# Substitutions in a minibinder against thymidylate kinase

The target was thymidylate kinase from Lentisphaerota.

Target sequence: MNDRRNRRVANGAFITFEGVEGAGKTTQVDRLREALAGQGYDVLKTREPGGTPLGEELRRLLMHLGTADSPCPAAEVLLMGAARAQHMQRVILPHLAGGGVVLCDRFADSTTVYQGHARAISLAFIAAMHELTVGGRWPDLTLILDLEPEEGLRRTRLRSPQTSGGDRFEAESLAFHRRVREGFAQLAAAHRERIVLIDAQPSPECVHRRVLEAASRVLARLQ

Starting binder sequence: MSPNIFDILENSGELDEESFEEFLEALIEADERGELSEEEKELLQQLLERFLFVIDLRSDDEDR

Predicted structure:
Amino acid sequence: MNDRRNRRVANGAFITFEGVEGAGKTTQVDRLREALAGQGYDVLKTREPGGTPLGEELRRLLMHLGTADSPCPAAEVLLMGAARAQHMQRVILPHLAGGGVVLCDRFADSTTVYQGHARAISLAFIAAMHELTVGGRWPDLTLILDLEPEEGLRRTRLRSPQTSGGDRFEAESLAFHRRVREGFAQLAAAHRERIVLIDAQPSPECVHRRVLEAASRVLARLQ
Amino acid sequence: MSPNIFDILENSGELDEESFEEFLEALIEADERGELSEEEKELLQQLLERFLFVIDLRSDDEDR
Repeated sequence: MNDRRNRRVANGAFITFEGVEGAGKTTQVDRLREALAGQGYDVLKTREPGGTPLGEELRRLLMHLGTADSPCPAAEVLLMGAARAQHMQRVILPHLAGGGVVLCDRFADSTTVYQGHARAISLAFIAAMHELTVGGRWPDLTLILDLEPEEGLRRTRLRSPQTSGGDRFEAESLAFHRRVREGFAQLAAAHRERIVLIDAQPSPECVHRRVLEAASRVLARLQ
Repeated sequence: MSPNIFDILENSGELDEESFEEFLEALIEADERGELSEEEKELLQQLLERFLFVIDLRSDDEDR
């Protein structure tokens, strides 16, 4: 093991995490960060939307649940793109250029799936937006934590045990999350060179071992 | 006479998750009773899909 704590990857390593509510993305990002930092990599943990002062303000606006002045669908997509453009230029690309590792909680694939596949906003427009914001520097590895929508809903309800549970609202939630899961599966099938679908049903420890194995394989290839 | 969805939207401030979910459930029930116009049904769908996306984003902020 190199003991220098500045283990470098020539063109950086860009790793993203994707998945639905309840899949455990934040836990897995944190565990991978700790493991890779322990191996001497210069690891930056970040997220989208967010990751810059501008991006964090845009995240706040995107998450506003007021019934007045909430972003319309077009505004929502454009705000996601604006946050991503800033994030790429100010945070992601500089860290990669320094030979570091970026672990990003959600990225362009989230927009393709949530706004494109699940909500039918034009995939052609979204692809054009990615050309502007991401350019030619896509992730080296995207880890999609895959979870049955019913299990995801159950995990979130256990976290908030005072469930109000309107049957029709739950049905709508399941239908939406099935479209999201299907969108991620289609994306994984289309991009097998960088996307790994990981079963998130097992324990966090088991999921972490699979995450670490996938990341280690990519890092070995990039060395 | 119930206020229409646009009046509710204009007169509401920021809602927490539980309150917004309850608002959506009430609108879904109104739709089931045939009380929403086509424009209001379209807005309900947009609000629902936005809420579900926001919930997934907020789960990323969870301290677990």

All structures and binding changes came from computational modelling of the interface, and none was measured.

## Round 1: E17S

Taken on its own, E17S appeared binding-neutral in the prediction. This helix 2 glutamate only grazed target L65, and serine did the same, so there was probably little to lose. The starting design remained the parent.

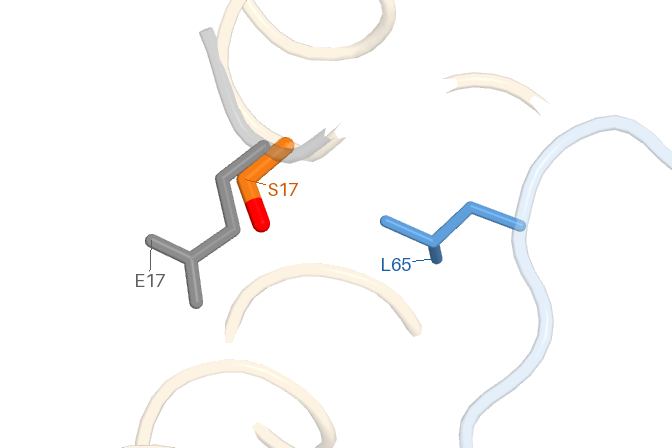
E17S beside target L65, with the old side chain gray, the new one orange and target residues blue. Only one of the repeated predictions is pictured each time, with dashes for its possible hydrogen bonds; only those that persist from model to model count as bonds in the text.

## Round 2: L9E

The L9E substitution was predicted to spare affinity. In helix 1, leucine had packed against target T67 and made hydrogen bonds from its backbone to T67 and A68. Glutamate simply rested against A68, suggesting that those interactions were dispensable. It was not kept.

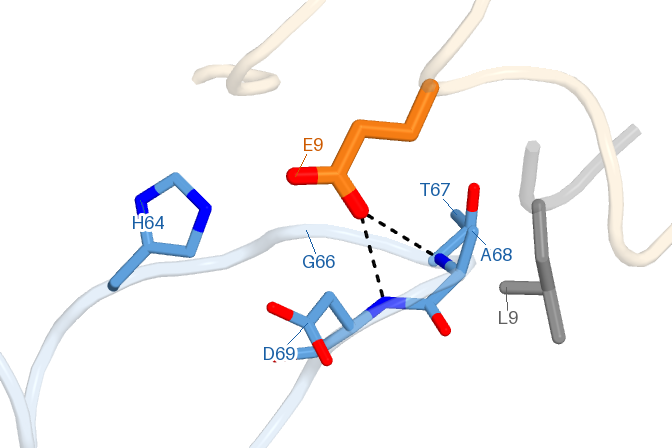
L9E near target T67 and A68, with the old binder laid onto the new pose.

## Round 3: R50E, F53Y and L57Y

According to the prediction, R50E, F53Y and L57Y together made the binder no better or worse at holding the target. All three lay in helix 3. Replacing R50 removed a salt bridge to target E76, packing on P71 and hydrogen bonds to the backbone of L62 and H64.

Meanwhile, binder Y53 added contact with target F176, and binder Y57 reached target M80, R106 and Y114. Extra aromatic packing may have offset the polar losses, but the effects were not separated. The parent stayed.

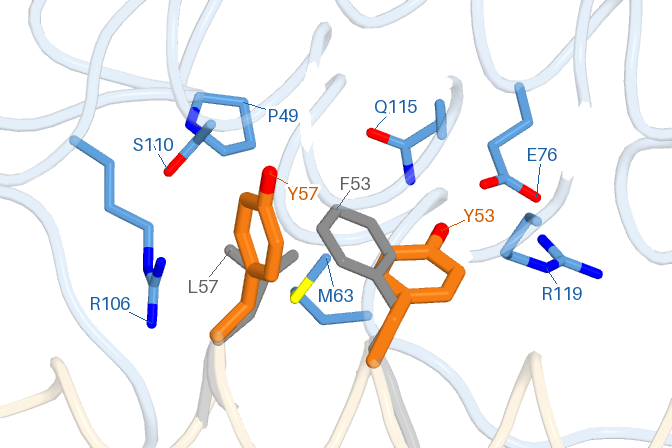
L57Y and F53Y among target P49, M63, E76 and R106.

## Round 4: E49S

What E49S did to computed binding, relative to the parent, was essentially nothing. The helix 3 glutamate had formed salt bridges with target R119 and R179. Serine hydrogen-bonded to R119 and still lay against it and target F176, which apparently sufficed without the charge. The parent kept E49.

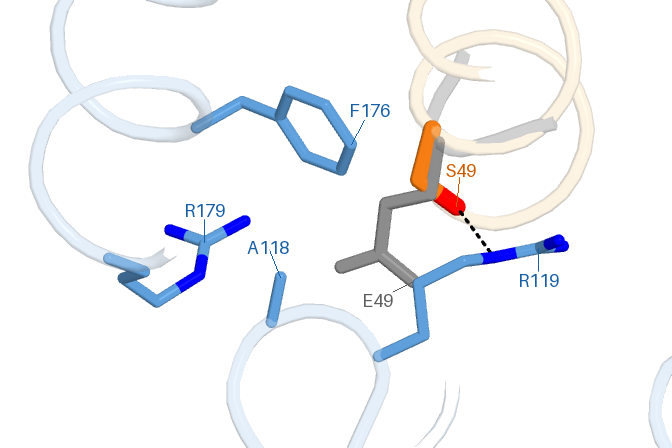
E49S with target R119, F176 and R179.

## Round 5: L9I, E14A and L57K

The prediction for L9I, E14A and L57K was a large loss of affinity. The variant could not be placed reliably on the target, so its contacts were unknown. In the parent, L9 had touched target T67, loop residue E14 had touched target H64, and L57 had nestled against target P49 and M63. A lysine charge in that last, nonpolar setting was a plausible culprit, though it was not tested alone. The set was discarded.

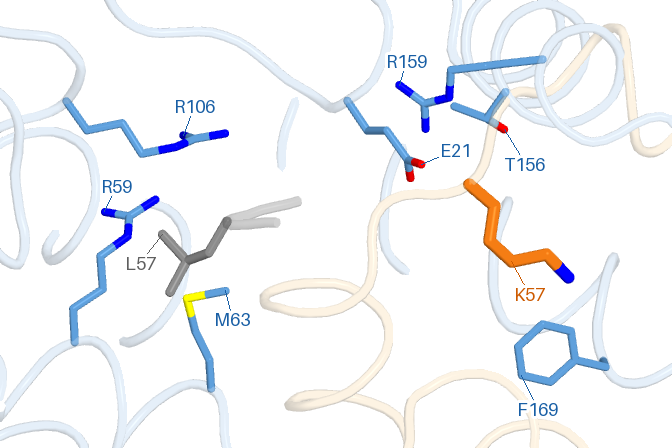
L57K near target R59, M63 and R106, with the variant laid onto the parent's pose.

## Round 6: L15Q, E21D and F51T

With L15Q, E21D and F51T introduced, modelled affinity held steady. Binder loop position 15 only skimmed the target around G66, before and after. Binder D21 lost the glutamate's contact with target F169, while binder T51 kept F169 but let go of target L65.

Elsewhere, binder E25 and E32 released target F169 and R168, respectively, while binder F20 and I55 picked up target G66 and F169. This redistribution may have balanced out. Nothing was carried forward.

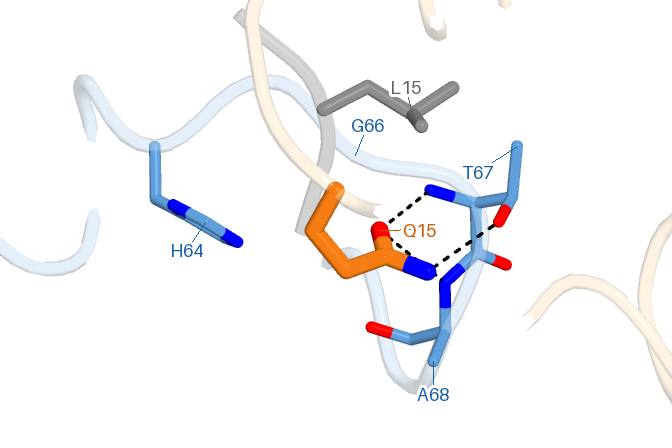
L15Q near target H64, G66, T67 and A68, with the old binder laid onto the new pose.

## Round 7: L52F

On its own, L52F appeared to favor binding in the model. From helix 3, leucine had packed against target S173, F176 and H177. Phenylalanine retained these and extended to F169 and E172. The larger ring probably filled this aromatic-rich site better, outweighing the lost salt bridge between binder E32 and target R168. This variant became the parent.

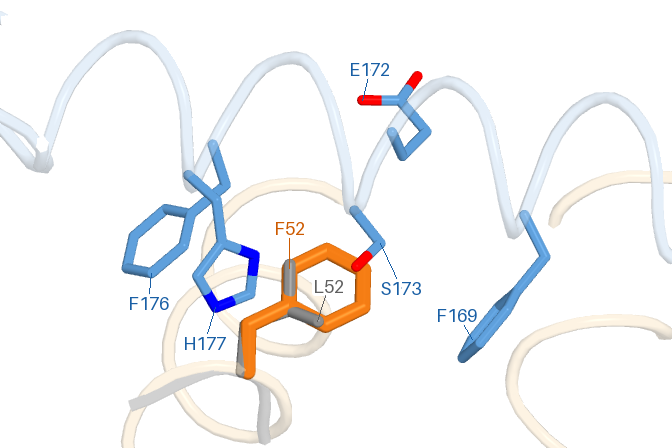
L52F among target F169, E172, S173, F176 and H177.

## Round 8: E10A, E14F and D63Y

The combination of E10A, E14F and D63Y compromised predicted affinity. Binder position 10 stayed at the fringe of target A68. Binder F14 traded contact with target H64 for packing on T67 and a backbone hydrogen bond with G66. In the binder's tail, Y63 settled against target G24 and P204, where aspartate had made only glancing contacts. These apparent gains did not explain the decline, and the set was dropped.

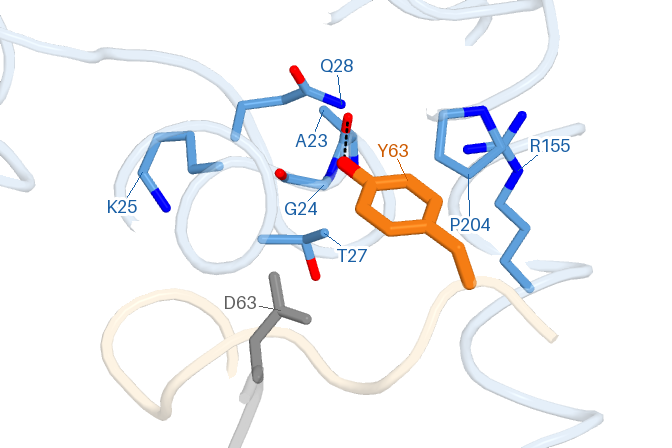
D63Y near target G24, K25 and P204, with the old binder laid onto the new pose.

## Round 9: E10R, F51Y and F52I

According to the prediction, E10R, F51Y and F52I made the binder worse at holding the target. Binder R10 found no stable partner. Binder Y51 kept target L65 but lost F169, and binder I52 lost target F169 and H177. Withdrawal of both neighbors from F169 was a likely cause, consistent with the benefit of a ring at 52, although no substitution was isolated. The parent was retained.

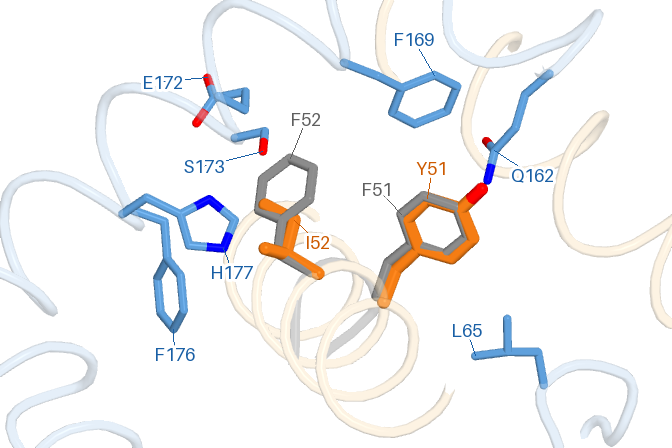
F52I and F51Y with target L65, F169, F176 and H177.

## Round 10: D63E

Relative to the parent, D63E did essentially nothing to predicted binding. The longer acid brushed target E21, G22 and R159 as well as the stretch around K25, but, like aspartate, formed no firm interaction. It was not adopted.

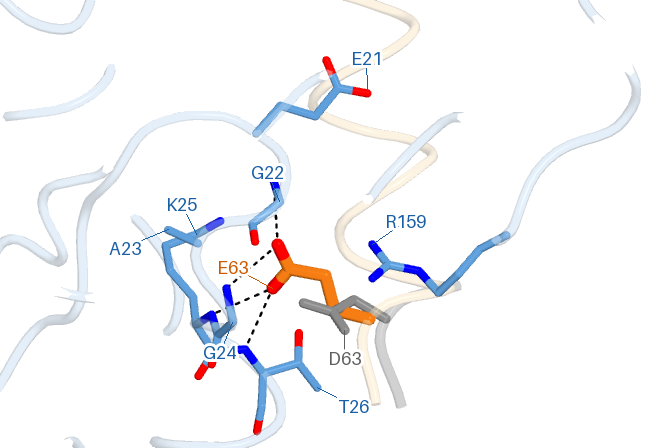
D63E beside target E21 through T26 and R159.

## Round 11: R58L, D60N and R64L

The computed verdict on R58L, D60N and R64L was affinity-neutral. Near the end of helix 3, L58 gave up arginine's hydrogen bond to the backbone of target M63, but spread its packing to P49, R59 and L62. Binder N60 lost salt bridges to target K25 and R106 while removing a like-charge encounter with D105. Binder position 64 had no lasting contact either way. Gains and losses may have cancelled, and the parent stood.

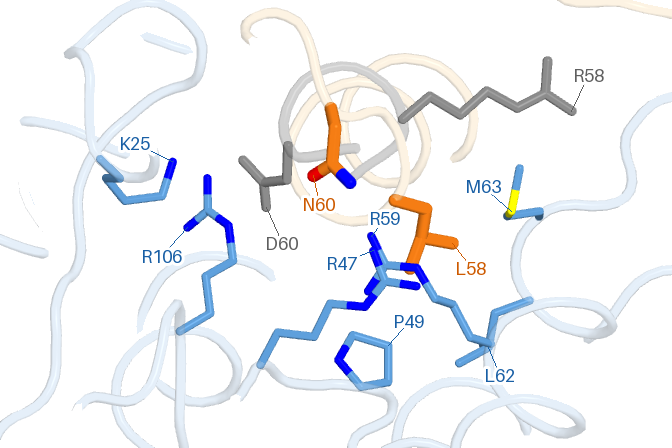
D60N and R58L with target K25, P49, R59, M63 and R106.

## Round 12: E14A, E25R and F52K

With E14A, E25R and F52K introduced, predicted affinity fell. Binder A14 loosened contact with target H64, whereas binder R25 gained a salt bridge to target D167 and lost contact with G165. Binder K52 hydrogen-bonded to target S173 and still touched F176, but no longer packed against F169, E172 or H177. A flexible, charged chain was probably a poor replacement for the ring, though the other substitutions may have contributed. None was kept.

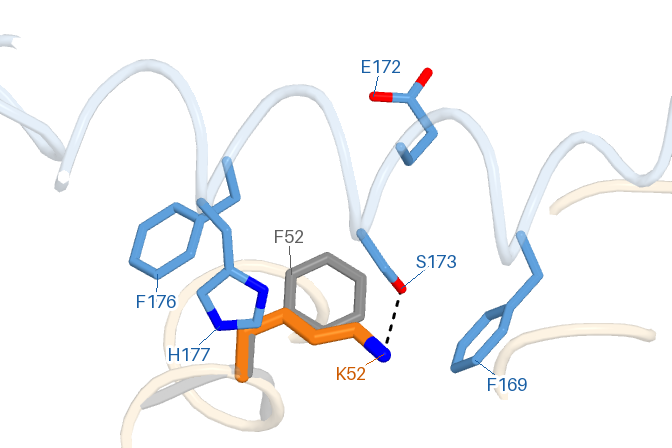
F52K among target F169, E172, S173, F176 and H177.

## Round 13: E21Q, E25I and F53W

Taken together, E21Q, E25I and F53W appeared to favor binding in the prediction. In helix 2, binder Q21 kept target F169, added L158 and hydrogen-bonded to S160 and the backbone of R159. Binder I25 added target P161, a natural partner for a nonpolar side chain. In helix 3, W53 retained target E76, M80 and Y114 while exchanging Q115 for L62.

Binder E32 also gained a hydrogen bond to target S164, and binder F52 lost target H177. A closer grip on the target loop around S160 and the broader indole ring could each have helped. All three substitutions passed into the new parent.

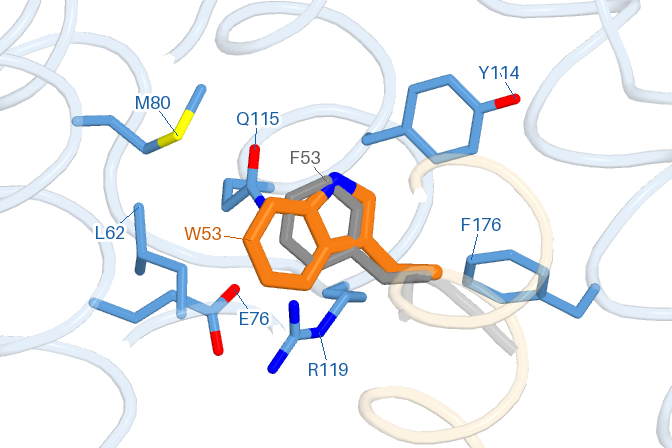
F53W with target L62, E76, M80, Y114 and Q115.

## Round 14: D60N

The D60N substitution, now alone, spared modelled affinity. The salt bridges to target K25 and R106 disappeared again, along with the unfavorable charge beside D105. This time asparagine hydrogen-bonded to target R47, R59 and the backbone of E48 and D105. A neutral amide seemed to suit this mixed-charge site about as well as an acid. The parent kept D60.

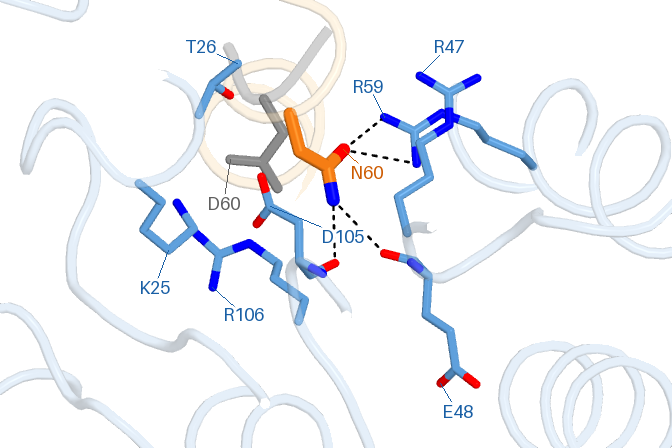
D60N among target K25, R47, E48, R59, D105 and R106.

## Round 15: D63E

According to the model, D63E left this parent no better or worse at holding the target. Aspartate had lacked a stable partner, whereas glutamate lay against target T26 and hydrogen-bonded to its backbone. Binder S59 meanwhile lost contact with target E21, possibly offsetting that gain. The substitution was not retained.

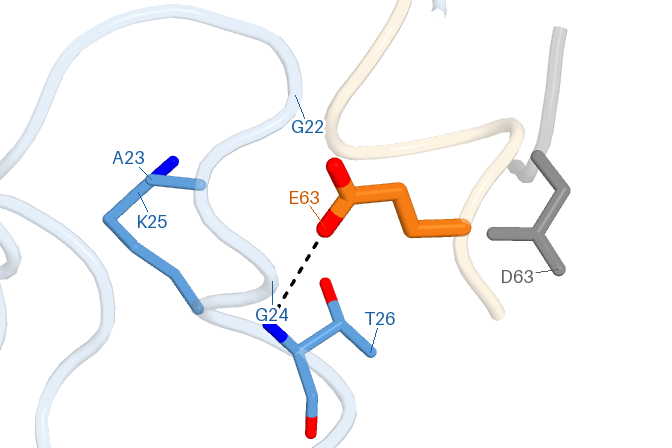
D63E beside target G22 through T26.

## The final design

The best design carried E21Q, E25I, L52F and F53W. It was predicted to bind better than the start, with a confidently modelled interface.

Final binder sequence: MSPNIFDILENSGELDEESFQEFLIALIEADERGELSEEEKELLQQLLERFFWVIDLRSDDEDR

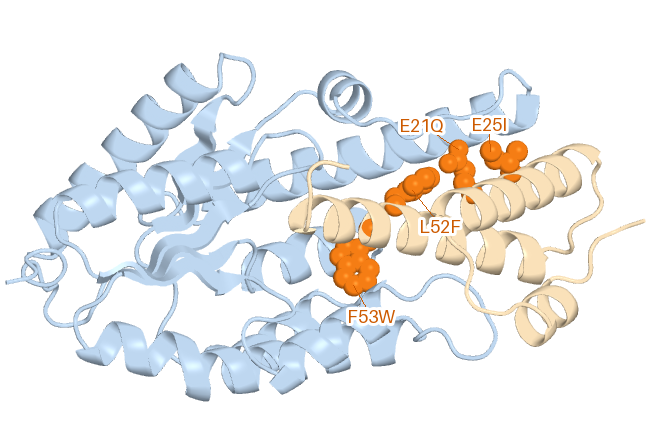
The final complex, with the target pale blue, the binder pale orange and side chains that differ from the start as orange spheres.

## What the target wants from a binder

The predictions favored an interface carried by helix 3. Phenylalanine at 52, against target F169 and F176, had the clearest support. The best design paired it with a large aromatic at 53, facing target L62, M80 and Y114, and a hydrophobic residue at 57, facing target P49 and M63. Helix 2 contributed an amide at 21 and a nonpolar side chain at 25, though their benefit was seen only alongside W53.

Charge seemed negotiable at binder positions 49 and 60, where neutral hydrogen-bonding residues served about equally well. Binder D56 and D61 made polar contacts but were never varied, while single substitutions at 9, 17 and 63 offered no predicted gain. The predictions argued against isoleucine or lysine at 52 and lysine at 57, each tested only in combination, and against the set that put aromatics at loop positions 14 and 63.